# Redesigning an antibody Fv against the sulfur carrier protein ThiS

Our target was the sulfur carrier protein ThiS from Mucispirillum.

Target sequence: MNVKINGENHTFNDNITLENIIKELNITINSIVAEVNGQVITKEKFSNTVIKDNDVIELIKFVGGG

Starting antibody Fv, VH and VL: VH: QVQLQESGPGLVKPSETLSLTCTVSGGPINTIHYEWGWIRQPPGKGLEWIGSILYGVPAYYNPSLKSRVTISVDTSKNQFSLKMNSMTAADTAVYYCARKSPVPVDLSGDHYRVYIDYWGQGTLVTVSS VL: QSALTQPPSVSGAPGQRVAISCTGSSANIESIEYIHWYQQLPRTAPKLLIYGGSNRRSGVPDRFSGSQSGTSASLVITGLQPEDEADYFCQSYDSSVKANVFGTGTKVTVL

Folding the sequences together gives this model.
């Protein structure tokens, strides 16, 4: 399936979770903030968020109050 | 165009809690693209950052105020708020809400490049017995 | 706990050049990166002039310019106008204390 992450196209297996996408991208989870199709996904929901074909994902590393 | 409007009491008694609300119009607050902040200015003095919140992340605060400040978001009203406990005369100030923009949509962690692009008009809070 | 120092005041005649410094302390020299500048006209909210050290916000006259080298920054006003009489604040993020910080503020007086 095809997804857009931070404006770039990626391909993944069907039924992949947001958590697994973050891991496949070699990104440290602790400081990541995410939106899927304009909806903010909190960190505790990453493992339960199944990504669909043509989803738009935005990931930001947040370093403010830590 | 985004607009920010502070609302809340102009007078607070010593030791009581200040509650202020910022109503955001022209754009949603439940986004990772902007931080929402509170700044104050005692009459005739400089600007002091109180704290900021990125939706979906715990707020972060000025260390000198952290023990008595809480910032929260109400997405149903497109508002964010400030609570400040144990008010004293030294807390008399104009309180501004603000939008911090842009937040880069990338993994650099360059949030410190975020500047304030919209300010509310400010609301004077006087702490008096 | 201001991490950014500005002169308390500067003055100039109409048409002259004034400069406002914004300097990080030695305690935060490696943790301050981007300096932004705000103008506050009397009895109004601040407004953004310069972001990212040198970028003018849309609608800001080109007589306002910013520069930054390390933790030291400067706001320059050339061709000083009476309407430029205001307070000016620099602002940055201090990563060592994880806090946004404002400069001490500078009053510009037009003579």

Every structure and every verdict in this talk is a computer model's opinion of the interface, and nothing here was measured at the bench. Residues are numbered sequentially along each chain.

## VH V57A with VL Y93W

The first design carried two mutations, one on each chain. In CDR-H2, VH V57 packed against target V33 and F62, and alanine trimmed it down. In CDR-L3, the side chain of VL Y93 made a hydrogen bond to the backbone of target G64, and tryptophan took its place.

The pair came out ahead in the prediction, so both mutations were carried forward. A57 still touched F62 but had let go of V33, while W93 swapped its hydrogen bond for packing on target V63. The larger aromatic surface of tryptophan may have suited that valine, though the two mutations were never tested apart.

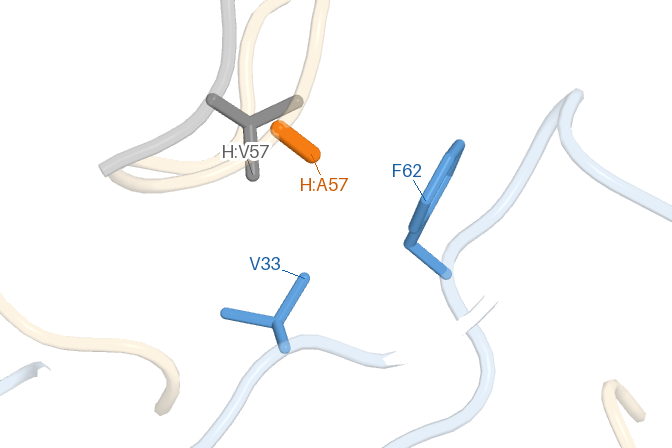
Close-up of VH V57A near target V33 and F62, with the old side chain in gray, the new one in orange and the target in blue. Here and below, any dashes link polar atoms that lie close in one sampled model; only those that persist from model to model count as bonds in the text.

## VH Y60N with VH V105I

Next came two mutations on the heavy chain. Y60, in CDR-H2, had no lasting contact with the target in the working design. V105, in CDR-H3, packed on target N6 and E58. Asparagine replaced the tyrosine, and isoleucine replaced the valine.

This was a poorer predicted binder, and the working design stayed as it was. The model could not place either new residue with confidence, so there were no new contacts to read. Asparagine gives up an aromatic ring, which may have counted against it, but this design alone could not say which mutation did the harm.

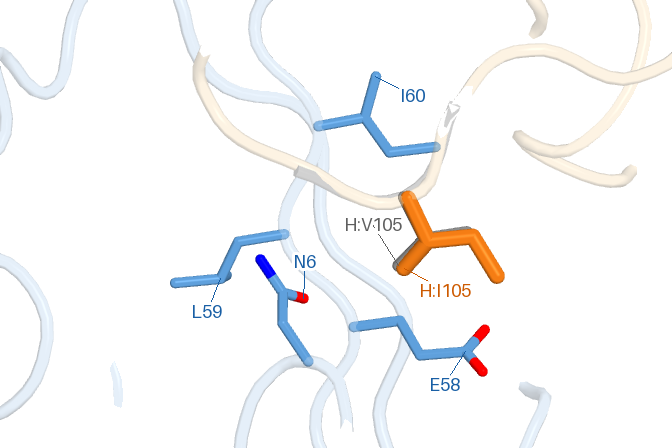
Close-up of VH V105I, with target N6, E58, L59 and I60 drawn.

## VH P104V

Here a single CDR-H3 residue changed. P104 only grazed target I60, and valine replaced it, one nonpolar side chain for another.

The mutation was computed to be unfavorable and was dropped. V104 had no reliable placement in the model. With so slight a contact to begin with, the contacts do not explain the loss.

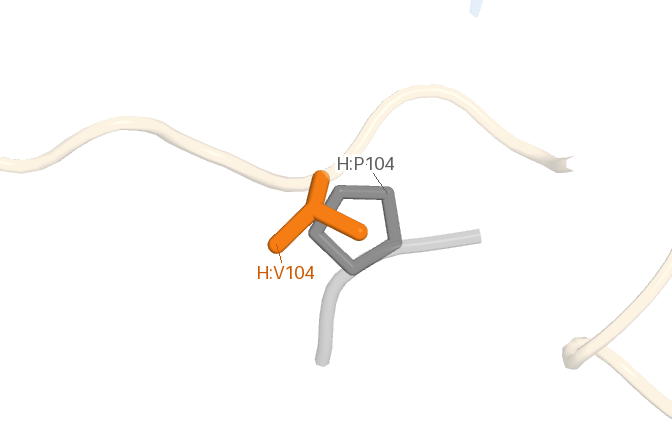
Close-up of VH P104V, with the variant laid onto the earlier design's pose and no target residue close enough to draw.

## VH Y60F with VH D106E

We returned to Y60, still without a steady partner on the target, and this time phenylalanine kept the ring and removed the hydroxyl. Alongside it, D106 in CDR-H3 became glutamate. D106 held target K61 through a hydrogen bond between the two backbones.

The design fell far behind in the prediction, and neither mutation was kept. Both new residues lacked a dependable position. Glutamate has the same charge as aspartate but is longer, and the extra length may have disturbed that stretch of the loop. Since Y60F came along with it, the blame stayed shared.

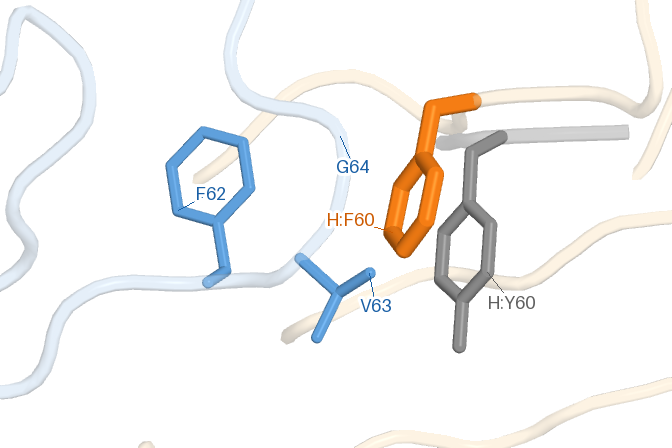
Close-up of VH Y60F, with target F62, V63 and G64 drawn.

## VH V105I with VH Y112S

V105I appeared again, now with a different partner. V105 was still packed on target N6 and E58. Y112, further along CDR-H3, had no steady contact with the target, and serine replaced it.

This time the design was a better predicted binder, and both mutations joined the working design. I105 packed on the same two residues as the valine had, and S112 made no steady contact of its own. Elsewhere, VH I32 regained its packing on target A34, and the side chain of VH H33 formed a hydrogen bond with target E35. Isoleucine's slightly larger nonpolar surface may have helped, but the gain belonged to the pair.

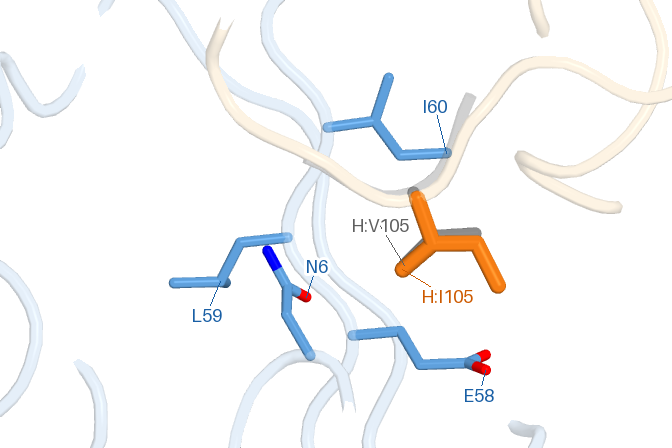
Close-up of VH V105I, with target N6, E58, L59 and I60 drawn.

## VH D106Q

Now D106 changed on its own. In this comparison it had only light contact with target N6, L59, I60 and K61. Glutamine is longer than aspartate and carries no charge.

The result was a much poorer predicted binder, and the aspartate stayed. Q106 could not be placed with confidence. Losing the charge, adding length, or both could have hurt. The earlier glutamate kept the charge and its design still fell, which hints that charge alone is not enough here.

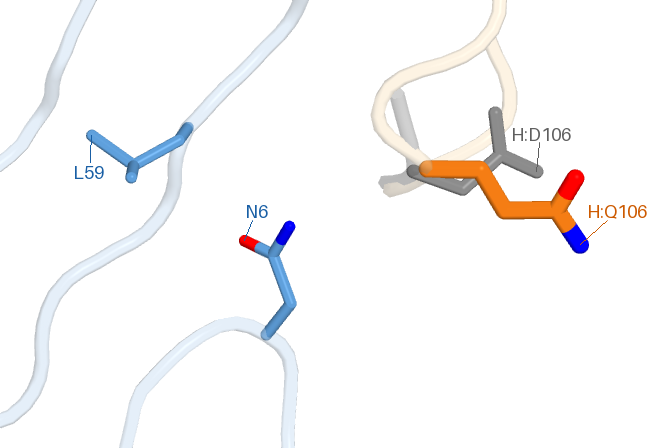
Close-up of VH D106Q, with target N6 and L59 drawn.

## VH Y60R with VH G109R

Two arginines went in together. Y60 was now packing on target V63, and G109, in CDR-H3, brushed against target K61.

The prediction put this design far behind, and both arginines were discarded. Neither had a trustworthy position. Placing bulky positive charge near the positively charged K61 was a likely problem, although the two mutations could not be judged separately.

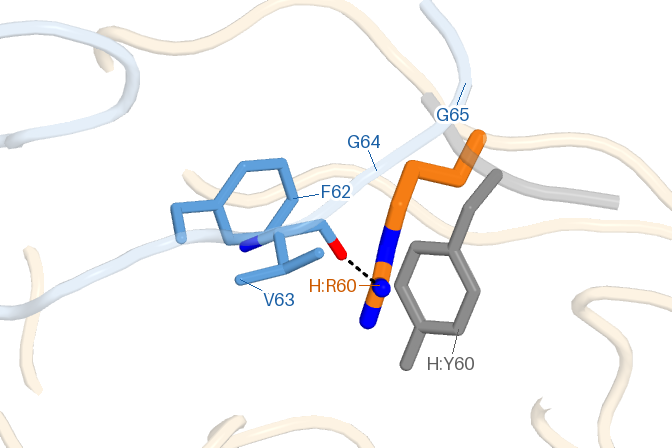
Close-up of VH Y60R, with target F62, V63, G64 and G65 drawn.

## VH D117E

D117 sits near the end of CDR-H3 and had no steady contact with the target. Glutamate preserved its negative charge and made the side chain a little longer.

The mutation was computed to be favorable and was carried forward. E117 did not touch the target steadily either, so the contacts leave this gain unexplained.

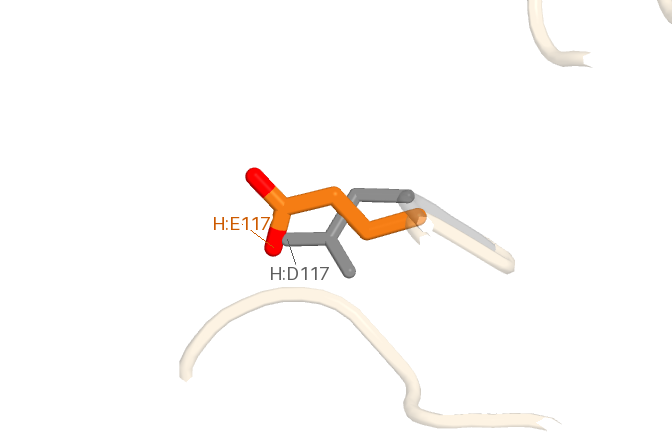
Close-up of VH D117E, with no target residue close enough to draw.

## VH L107Y

L107, in CDR-H3, packed on target I27 and L59, two nonpolar residues. Tyrosine replaced it, bringing a larger aromatic ring and a polar hydroxyl.

This design came out behind, and leucine was retained. Y107 packed on the same two residues, so the list of contacts does not account for the drop. One possible reason is that a bigger, more polar side chain suited this greasy spot less well.

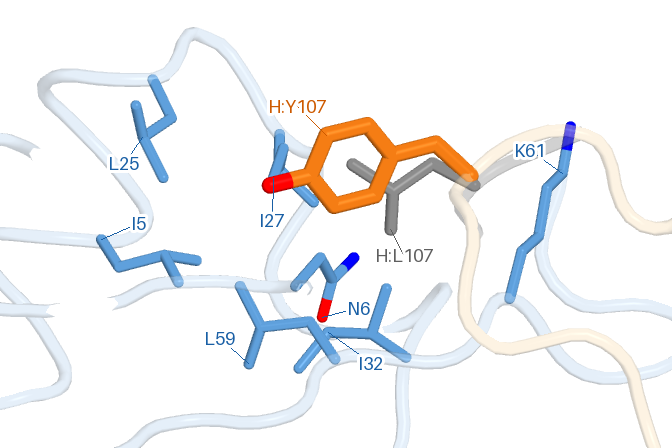
Close-up of VH L107Y, with target I5, N6, L25, I27, I32, L59 and K61 drawn.

## VH I32H with VH D106N

I32, in CDR-H1, packed on six target residues, V33, A34, E35, V40, E58 and I60, and its backbone also made a hydrogen bond to target E35. Histidine replaced it. D106, still joined to target K61 backbone to backbone, became asparagine, which is close to aspartate in size but uncharged.

It was a far poorer predicted binder, and the working design did not change. The model gave neither new residue a firm position. Histidine is more polar than isoleucine, a likely handicap on a patch rich in nonpolar side chains. D106N may have contributed just as much.

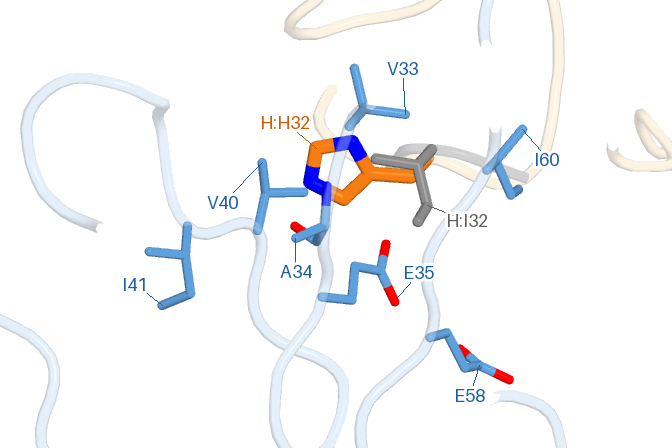
Close-up of VH I32H, with the variant laid onto the earlier design's pose and target V33, A34, E35, V40, I41, E58 and I60 drawn.

## VH V103A

V103, at the front of CDR-H3, packed on target I60. Alanine kept the position nonpolar but made it smaller.

The prediction ranked this design lower, and valine stayed. A103 merely skimmed I60, and the backbone hydrogen bond between VH D106 and target K61 disappeared as well. The smaller side chain probably covered too little of the isoleucine.

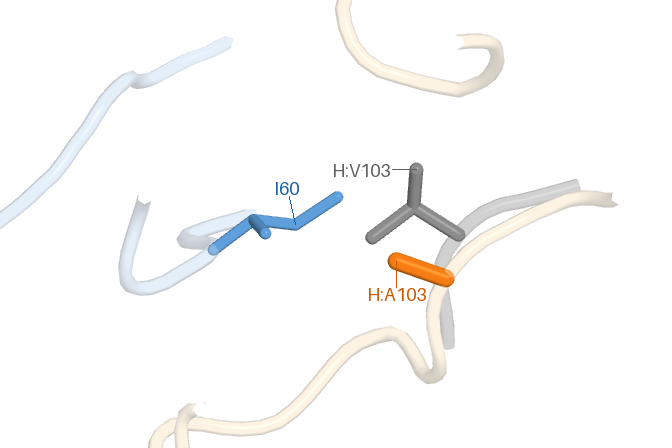
Close-up of VH V103A, with target I60 drawn.

## VH E35K

This mutation reversed a charge in CDR-H1. VH E35, not to be confused with the target's own E35, made only a passing contact with target V63. Lysine replaced it.

The design came out ahead, and K35 was carried forward. Its side chain formed a hydrogen bond to the backbone of target G66. Around it, I105 added packing on target I60, G109 paired backbone to backbone with target G65, and the side chain of H111 made a hydrogen bond to the backbone of K61. In exchange, VH Y60, VH H111 and VL W93 all lost their packing on V63. A long, positively charged side chain seems to have suited the polar backbone at the target's tail.

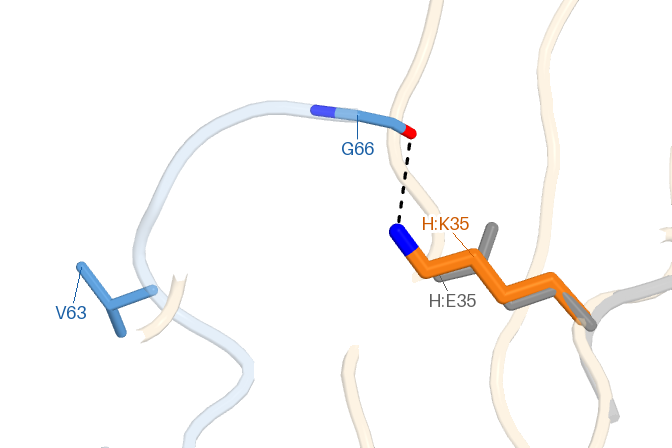
Close-up of VH E35K, with target V63 and G66 drawn.

## VL E30G with VL Y34P

Attention moved to CDR-L1, where neither E30 nor Y34 had a steady contact with the target. Glycine replaced the first and proline the second.

The pair made a poorer predicted binder, and neither was kept. The new residues did not touch the target steadily, but the interface shifted on the heavy chain. K35 lost its hydrogen bond to G66, and G109 and H111 lost their backbone bonds to G65. New contacts from W49 and S52 to G66, and from Y60 to G64, did not make up for them. Why changes in CDR-L1 should have done this is not clear from the contacts.

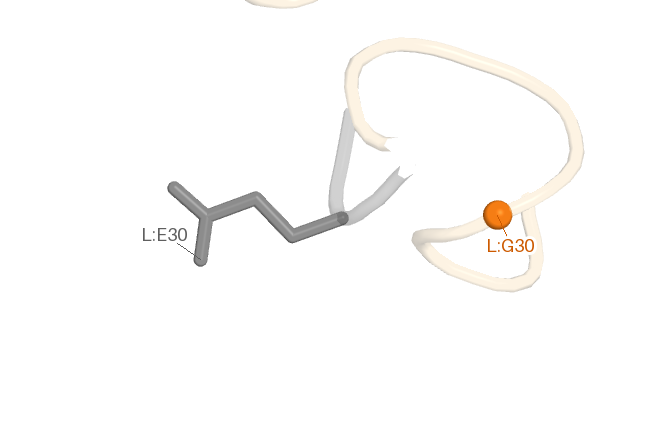
Close-up of VL E30G, with the old binder laid onto the new pose and no target residue close enough to draw.

## VL Y34P

The proline was then tried without the glycine. Y34 still had no steady contact with the target.

The prediction called it about even, and the working design kept its tyrosine. P34 made no steady contact either. Y34P alone therefore did not reproduce the earlier drop, which points to E30G, by itself or in combination with the proline.

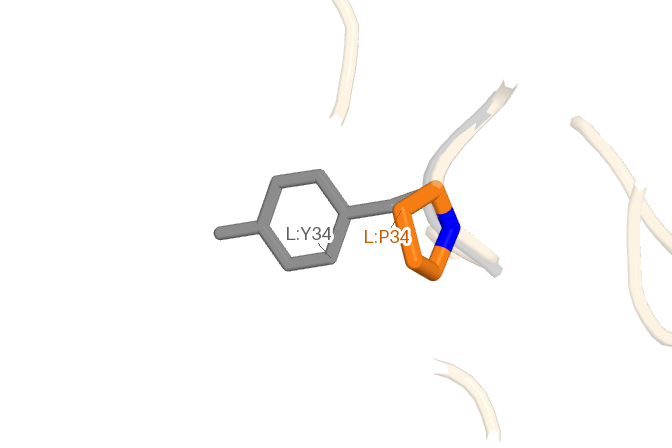
Close-up of VL Y34P, with no target residue close enough to draw.

## VH D110P

D110, in CDR-H3, lightly touched target G65. Proline replaced it, removing the charge.

This was computed to be strongly unfavorable, and the aspartate remained. P110 had no steady contact. K35 now packed on G66, K100 reached the backbone of G66 with a hydrogen bond, and Y60 packed on G64. Against that, I105 left E58, and D106 and G109 lost their backbone bonds to K61 and G65. Losing those CDR-H3 contacts is the likeliest reason for the fall.

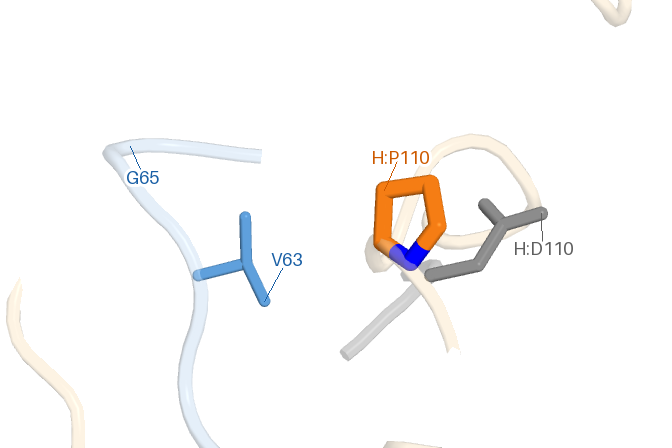
Close-up of VH D110P, with target V63 and G65 drawn.

## The final design

The best design overall was the one that took in E35K. It carries E35K, V57A, V105I, Y112S and D117E in VH, and Y93W in VL. The model ranked it far ahead of the start.

Final design, VH and VL: VH: QVQLQESGPGLVKPSETLSLTCTVSGGPINTIHYKWGWIRQPPGKGLEWIGSILYGAPAYYNPSLKSRVTISVDTSKNQFSLKMNSMTAADTAVYYCARKSPVPIDLSGDHSRVYIEYWGQGTLVTVSS VL: QSALTQPPSVSGAPGQRVAISCTGSSANIESIEYIHWYQQLPRTAPKLLIYGGSNRRSGVPDRFSGSQSGTSASLVITGLQPEDEADYFCQSWDSSVKANVFGTGTKVTVL

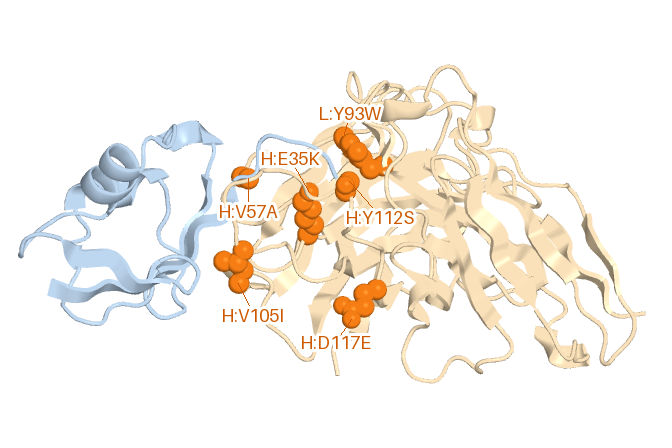
The whole final complex, with the target in pale blue, the binder in pale orange and the side chains that differ from the start as orange spheres.

## What this target wants from a binder

The predictions favor a heavy chain that does most of the work. Its CDR-H3 should present nonpolar side chains of the right size: valine at 103, leucine at 107 and probably isoleucine at 105, facing target I60, L59, I27 and the neighboring N6 and E58. In CDR-H1, a nonpolar I32 covers the patch from V33 to E58 and I60, though its one replacement came with a change at D106.

At the target's glycine tail, polar contacts matter. Lysine at VH 35 is favored for its reach to G66, and the backbones of G109, H111 and S112 meet G65. Tryptophan at VL 93 packs there too, but its benefit was never separated from that of V57A.

Aspartate is best left alone at VH 106, where glutamine alone was strongly disfavored and both other replacements sat in designs that fell far behind. The same holds for D110, at least against proline. P104 is better kept than turned into valine. Replacements at Y60 never appeared in a favored design, but they never appeared alone either, so caution there is only a suggestion. Finally, D117E shows that a residue can matter to the prediction without touching the target, and the contacts cannot tell us why.